Designing a minibinder against GrpE

The target is protein GrpE from Candidatus Giovannonibacteria.

Target sequence: MADDDEELIEELETEDTEMEEVDVEEAALEKIKKLKEKLKSVEREKSEYLAGWQRAKADFINARKDEEKARADFLNYAKEAILRDFLQVADSMELALKAKLPGVGEIYSQMKDIYKTYGVKQIACLGQKFNPVEHEAIAEEEVSEEDKDGVVAEEFQKGWMINDKVLRPAKVKIGVLRK

Starting binder sequence: SDDDDDDSGSLTPSSVIRKISEALGQPGFMEAFRRFMRALSSASSPEELVAALEEFFRDLEALLAAAEAQ

Backbone model:
Amino acid sequence: MADDDEELIEELETEDTEMEEVDVEEAALEKIKKLKEKLKSVEREKSEYLAGWQRAKADFINARKDEEKARADFLNYAKEAILRDFLQVADSMELALKAKLPGVGEIYSQMKDIYKTYGVKQIACLGQKFNPVEHEAIAEEEVSEEDKDGVVAEEFQKGWMINDKVLRPAKVKIGVLRK
Amino acid sequence: SDDDDDDSGSLTPSSVIRKISEALGQPGFMEAFRRFMRALSSASSPEELVAALEEFFRDLEALLAAAEAQ
């Protein structure tokens, strides 16, 4: 038997019964207080584990969603890279048209119609104001007219868009006003 | 670069573009190209992209082989 129980029995033997009952009650209340404090600590620890588990679960779900988005973005990037490579075929047809090779115009027109069906279209640039998103200035020419300052004077390579996104900017010459 | 570079490399970007250019004038090229653009647009995985490319290049080879037989 624990020393606390033996001490309580000894007090009952040396004092009247009323005093011994008070001492036993105080020991029981102290044990109840200790148990309540331990229960509260265990409940706090359980709550902390549950919160940690819920947070870990949420982090995993979010990471999975981020990975799925990254895969979709990579797929779209790959499609655009393939389309960008095929723009070289369009460039060859533009050169053949300049060389006046027979039959190229119809073929190129059909290819452009197919491109258009899938949202691929040429960027307008000649006579437009320079737009650094859609145009790449690779040359400049001096102009004396203010209305030609910053305007595309020549197109060296066709630019292309897919829907609202630039696949390849047009390579252009811009006018620059002499200061 | 010139056309002889393609003999030194089997599947370079320039050799692929030259093969496409040679097939452009062949009967059936536009239909093959149309099928390719549809497959590319509808691809939902990297595997489907690779399959679309492989099918297109097989179509080009078939078109060029038919042209040589004439």
């Amino acid at each position: 038997m624990a020393d606390d129980d033996e001490e309580l029995i000894e007090e009952l033997e040396t004092e009247d019964t009323e005093m011994e009952e008070v001492d036993v009650e105080e020991a029981a209340l102290e044990k109840i207080k200790k148990l309540k404090e331990k229960l509260k600590s265990v409940e706090r620890e359980k709550s902390e584990y549950l919160a940690g588990w819920q947070r870990a679960k949420a982090d995993f779900i979010n990471a999975r969603k981020d990975e799925e988005k990254a895969r979709a973005d990579f797929l779209n990037y790959a499609k655009e890279a393939i389309l960008r490579d095929f723009l070289q075929v369009a460039d060859s047809m533009e050169l053949a048209l300049k060389a006046k090779l027979p039959g190229v115009g119809e073929i190129y027109s059909q290819m452009k119609d197919i491109y258009k069906t899938y949202g691929v279209k040429q960027i307008a640039c000649l006579g437009q104001k320079f737009n650094p998103v859609e145009h790449e200035a690779i040359a400049e020419e001096e102009v004396s007219e203010e209305d030609k300052d910053g305007v595309v004077a020549e197109e060296f390579q066709k630019g292309w868009m897919i829907n609202d996104k630039v696949l390849r900017p047009a390579k252009v010459k811009i006018g620059v006003l002499r200061k | 670069s010139d056309d002889d570079d393609d003999d030194s490399g089997s599947l370079t970007p320039s050799s692929v573009i030259r093969k496409i250019s040679e097939a452009l004038g062949q009967p059936g090229f536009m239909e093959a190209f149309r099928r390719f653009m549809r497959a590319l647009s509808s691809a939902s995985s990297p595997e489907e992209l690779v399959a679309a490319l492989e099918e297109f290049f097989r179509d080009l080879e078939a078109l060029l082989a038919a042209a040589e037989a004439q």

All structures and outcomes here are computed predictions, and none has been measured in an experiment.

The starting design is our first reference, and we begin with M30I, M37P and L40K. Binder Met30 rests on target Ile107 and Gln110, Met37 on target Leu83, Ile114, Tyr115 and Tyr118, and Leu40 on target Lys79, Ile82 and Leu83. (Throughout, residues numbered above 70 are the target's, and the rest are the binder's.) What do these mutations do to predicted affinity?

Result: They lower it sharply, and the binder cannot be placed reliably. Proline probably disrupts the binder's second helix, while lysine would bring positive charge near Lys79, but their effects cannot be separated.

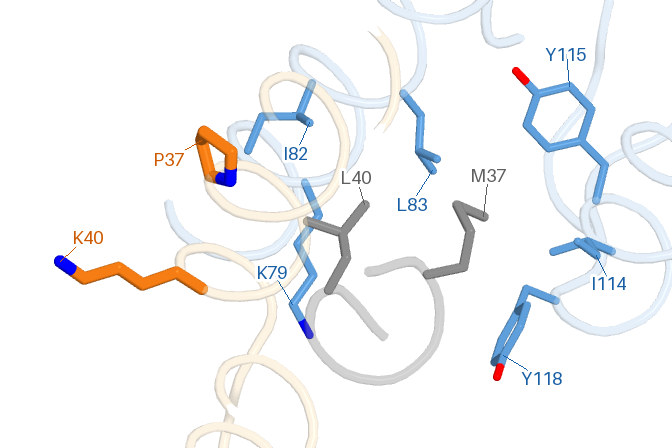
L40K and M37P overlaid on the reference pose near target Lys79, Leu83 and Tyr115, with old side chains gray, new ones orange and target residues blue. The close-ups each come from a single predicted structure, whose polar contacts are dashed; the discussion ignores those that don't recur across predictions.

Now take I17V and F36W. Ile17 touches target Gln88, and Phe36 lies against target Phe86. Could this pair strengthen binding?

Result: No, predicted binding stays about level, so we keep the reference. Val17 still meets Gln88, and Trp36 reaches Ile82 as well as Phe86. Leu40 loses Ile82, however, so gains and losses may cancel.

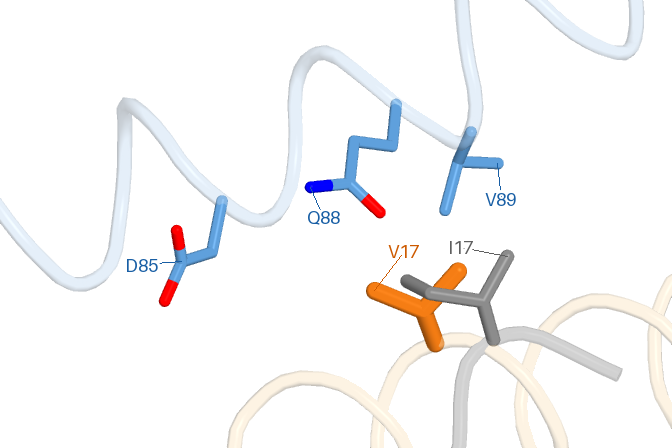
I17V beside target Asp85, Gln88 and Val89.

Consider F33Y and L53F. Phe33 sits among target Phe86, Met111, Ile114 and Tyr115, while Leu53 touches Ile82. Is there any binding benefit?

Result: None. The pair is a large predicted liability and leaves no trustworthy pose. A hydroxyl may be costly to bury in those nonpolar surroundings, or the ring at 53 may crowd Ile82.

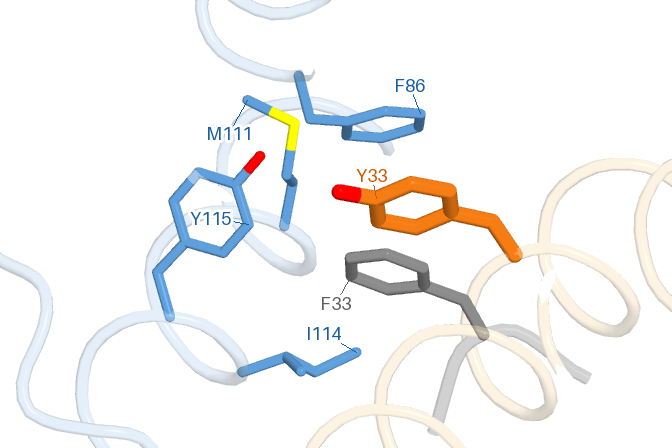
F33Y among target Phe86, Met111, Ile114 and Tyr115.

Next come I20E and L49Q. Ile20 contacts target Phe86 and Val89, and Leu49 contacts Leu75, Ala78 and Lys79. In which direction do they push binding?

Result: Far downward in the prediction, with no dependable placement. Both put polar groups against largely nonpolar surfaces, which probably repay little of the cost of shedding water.

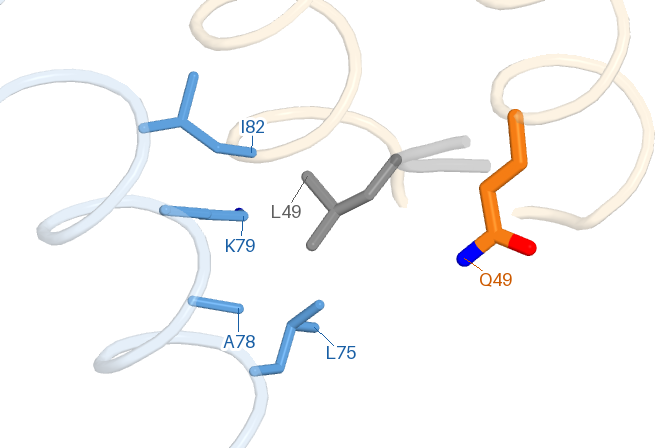
L49Q overlaid on the reference pose near target Leu75, Ala78, Lys79 and Ile82.

Suppose we combine I17V with R38T. Ile17 rests on target Gln88, and Arg38 only grazes Tyr118. What happens to predicted affinity?

Result: It falls, and the pose becomes uncertain. Since I17V was tolerated alongside F36W, suspicion falls on R38T. So faint a contact explains little, but threonine's branching near the backbone may weaken the helix.

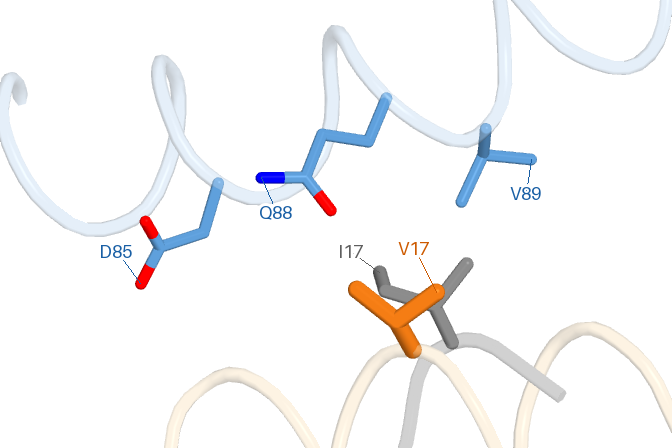
I17V with target Asp85, Gln88 and Val89.

Try I17L, M30E and F33L. Ile17 meets target Gln88, Met30 meets Ile107 and Gln110, and Phe33 meets Phe86, Met111, Ile114 and Tyr115. Could these tighten binding?

Result: No, they are expected to weaken it greatly, and no convincing complex emerges. A charge beside Ile107 and the loss of the aromatic ring at 33 are both plausible causes.

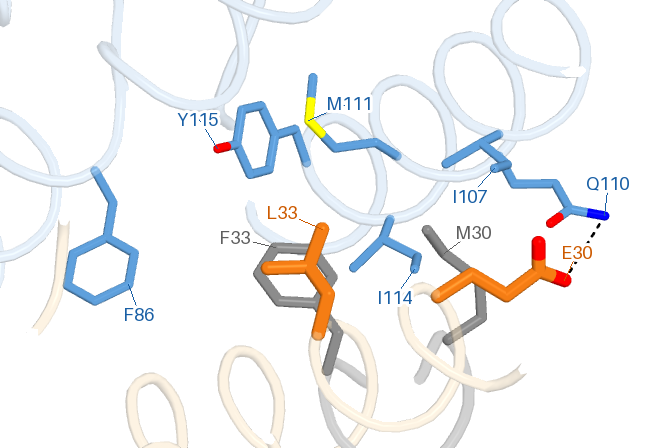
F33L and M30E near target Phe86, Ile107, Gln110, Met111 and Ile114.

Turn to S21A and M37V. Ser21 brushes target Ser92, while Met37 spans Leu83, Ile114, Tyr115 and Tyr118. Does binding gain anything?

Result: No, the predicted loss is large, and the binder's position is unresolved. Valine probably lacks methionine's reach and suits a helix less well, although S21A may contribute.

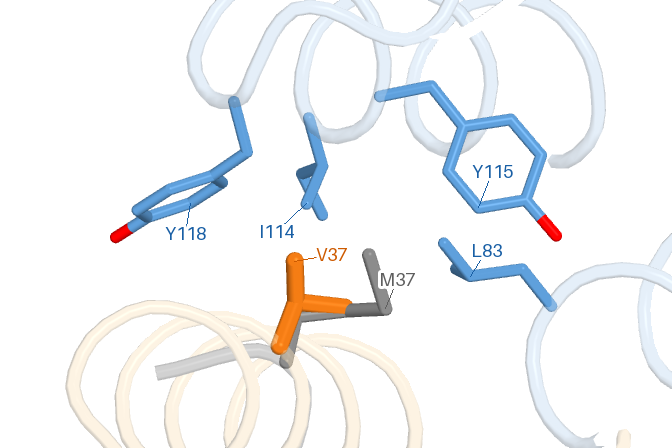
M37V among target Leu83, Ile114, Tyr115 and Tyr118.

Here are I20L, L40W and S42Q. Ile20 lies on target Phe86 and Val89, Leu40 lies on Lys79, Ile82 and Leu83, and Ser42 has no lasting target contact. Which way does predicted binding move?

Result: Upward, and this variant becomes the reference. Leu20 keeps the same partners, and Gln42 stays unengaged. Trp40 lies against Lys79 and Leu83, reaches Ile162 on a target strand, and hydrogen bonds with Lys79, including its backbone. A broad ring that can also donate a hydrogen bond plausibly suits this spot, though the variant does not isolate it. Elsewhere, binder Glu47 gains a salt bridge to target Arg71.

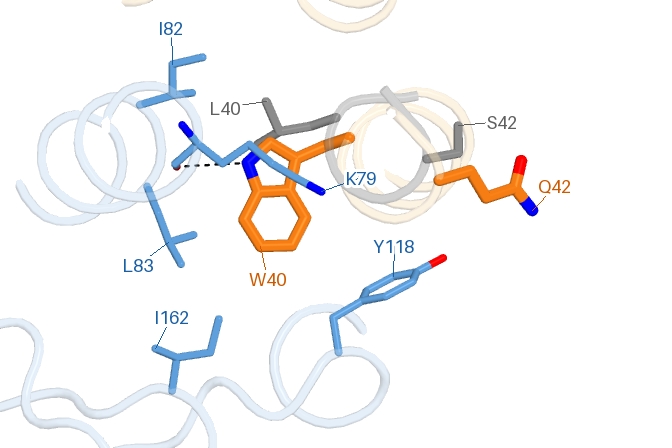
L40W and S42Q with target Lys79, Ile82, Leu83, Tyr118 and Ile162.

On that background, make P46I and F56T. Pro46 touches target Phe74, and Phe56 touches Phe86. What does this do to modelled affinity?

Result: It rises, and both mutations join the reference. Ile46 covers Leu75 as well as Phe74, while Thr56 has no stable contact and the Glu47 salt bridge disappears. Better nonpolar packing at 46 may outweigh those losses.

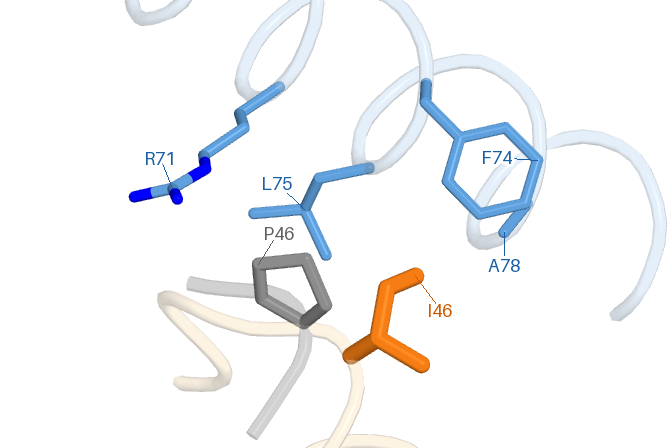
P46I near target Arg71, Phe74, Leu75 and Ala78.

Now consider F33Y, S41N and A43K. In this reference, Phe33 contacts target Met111, Ile114 and Tyr115. The backbones of Ser41 and Ala43 hydrogen bond to Lys79, and Ser41 also touches Tyr118. Could the trio boost binding?

Result: No, computed binding drops steeply, with no reliable pose. Both variants containing F33Y have fared badly, which suggests the hydroxyl is unwelcome. Lys43 might also repel target Lys79.

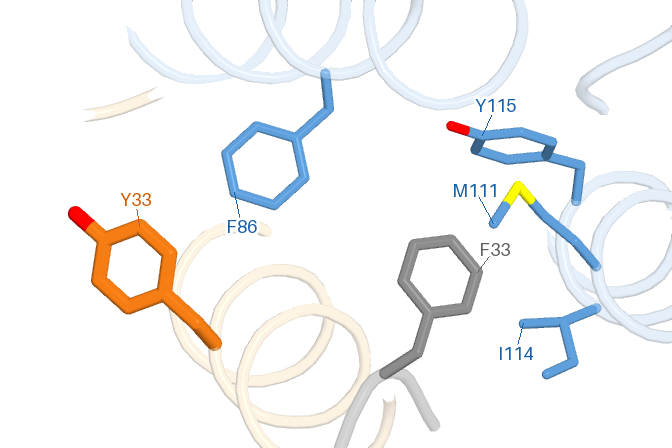
F33Y overlaid on the reference pose among target Phe86, Met111, Ile114 and Tyr115.

Take I17A with S41N. Ile17 now lies against target Asp85 and Phe86, while Ser41 engages Lys79 and Tyr118. Is there any benefit here?

Result: Yes, a predicted benefit, and both mutations are carried forward. Asn41 preserves serine's contacts, Ala17 keeps Phe86, and binder Pro13 settles onto target Ile82 and Asp85. A smaller residue at 17 may let the first helix sit closer, though Asn41 could share the credit.

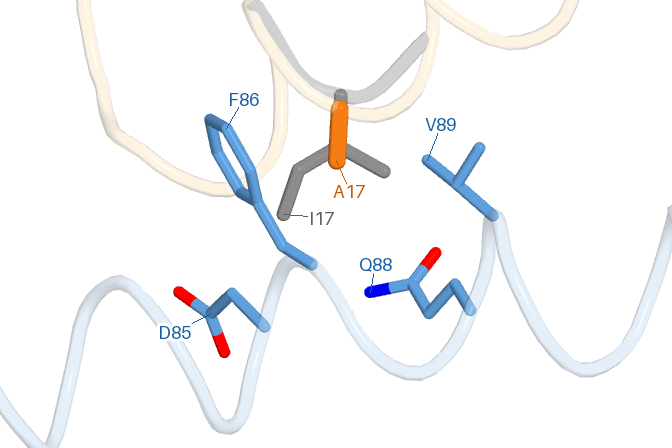
I17A beside target Asp85, Phe86, Gln88 and Val89.

Look at R38E and L49I. Arg38 skims target Tyr118, and Leu49 now nestles among Leu75, Ala78, Lys79 and Ile82. Where do these push predicted binding?

Result: Downward, so the reference stands. Glu38 still only skims Tyr118, and Ile49 loses Ala78, although binder Ser21 and Leu24 pick up target Ser92. Isoleucine's shape may fit less well than leucine's, and the charge reversal could also matter.

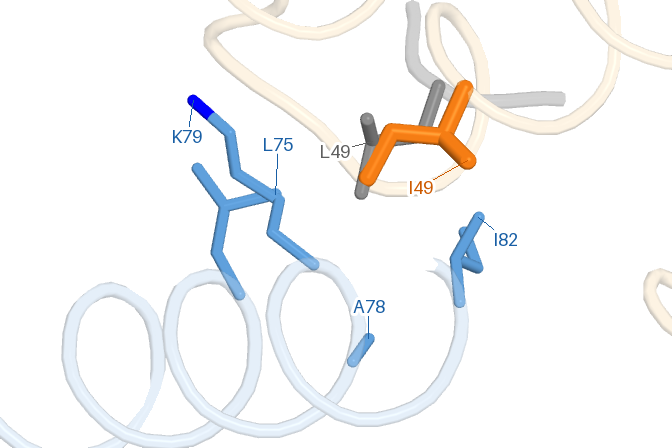
L49I among target Leu75, Ala78, Lys79 and Ile82.

W40L and I46P restore two starting residues. Trp40 engages target Lys79, Leu83 and Ile162, and Ile46 covers Phe74 and Leu75. What becomes of predicted affinity?

Result: It falls a long way. Leu40 regains Ile82 but gives up Ile162 and the hydrogen bond to the backbone of Lys79. Pro46 loses Leu75, and Leu49 slips off Ala78. This supports a role for Trp40, Ile46 or both in the earlier gains.

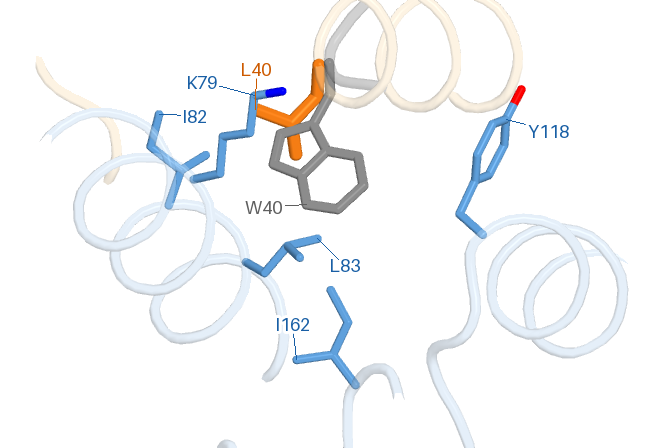
W40L near target Lys79, Ile82, Leu83, Tyr118 and Ile162.

Try I46M with L49I. Ile46 rests on target Phe74 and Leu75, and Leu49 on Leu75, Ala78, Lys79 and Ile82. Could these improve binding?

Result: No, they are predicted to reduce it. Met46 adds Ala78, but Ile49 loses both Ala78 and Ile82. With both L49I variants falling behind, leucine's shape looks preferable, though neither tests it alone.

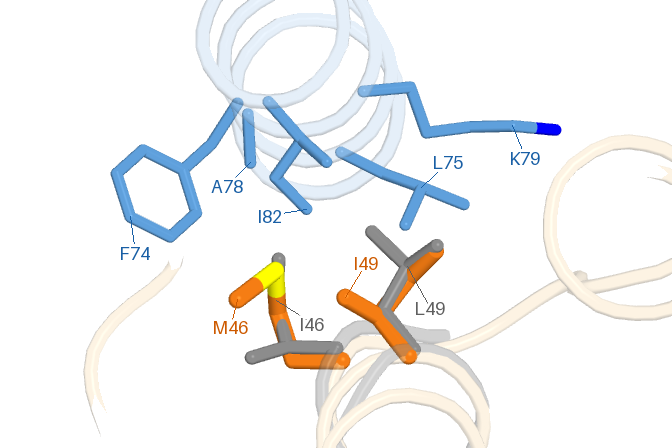
L49I and I46M with target Phe74, Leu75, Ala78, Lys79 and Ile82.

Consider M30I and R38A. Met30 now touches target Gln110 and Ile114, and Arg38 just reaches Tyr118. Does binding benefit?

Result: No clear benefit or harm is predicted, and the reference stays. Ile30 adds Met111, while Ala38 remains at the fringe. Arginine therefore seems dispensable here, and M30I was probably not the main trouble in the first variant.

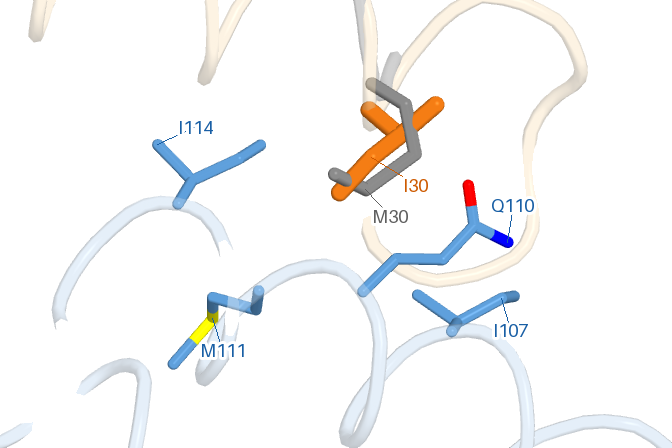
M30I near target Ile107, Gln110, Met111 and Ile114.

The best design overall carries I17A, I20L, L40W, S41N, S42Q, P46I and F56T. It is predicted to be far better than the start, with a confidently modelled interface.

Final binder sequence: SDDDDDDSGSLTPSSVARKLSEALGQPGFMEAFRRFMRAWNQASSIEELVAALEETFRDLEALLAAAEAQ

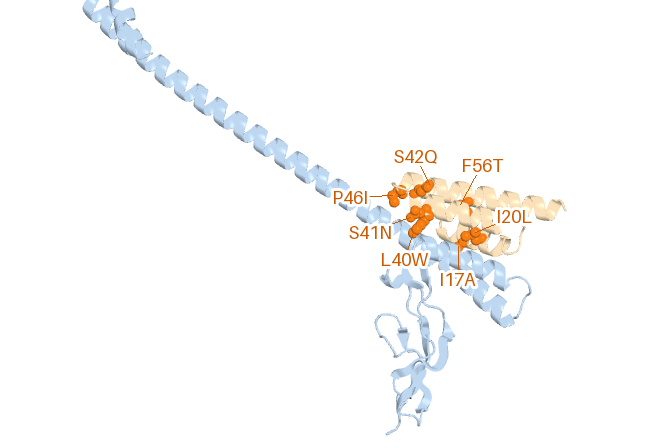
The final complex, with the target pale blue, the binder pale orange and side chains that differ from the start as orange spheres.

So what does this target want? The predictions favor well-fitted nonpolar side chains along its helices. On the binder's second helix, they favor phenylalanine at 33 against target Met111, Ile114 and Tyr115, a long methionine at 37, and tryptophan at 40 reaching Ile162, while the backbone at 40, 41 and 43 hydrogen bonds to Lys79. On the third helix, they favor isoleucine at 46 over Phe74 and Leu75, with leucines at 49 and 53 against Ile82. On the first, a small alanine at 17 and leucine at 20 suit the surface around Phe86. Positions 30 and 36 appear to tolerate other nonpolar residues.

Because the mutations came in groups, the cautions are inferences. The predictions argue against charge at 20, 30 or 40, tyrosine or leucine at 33, proline or valine at 37, and glutamine or isoleucine at 49.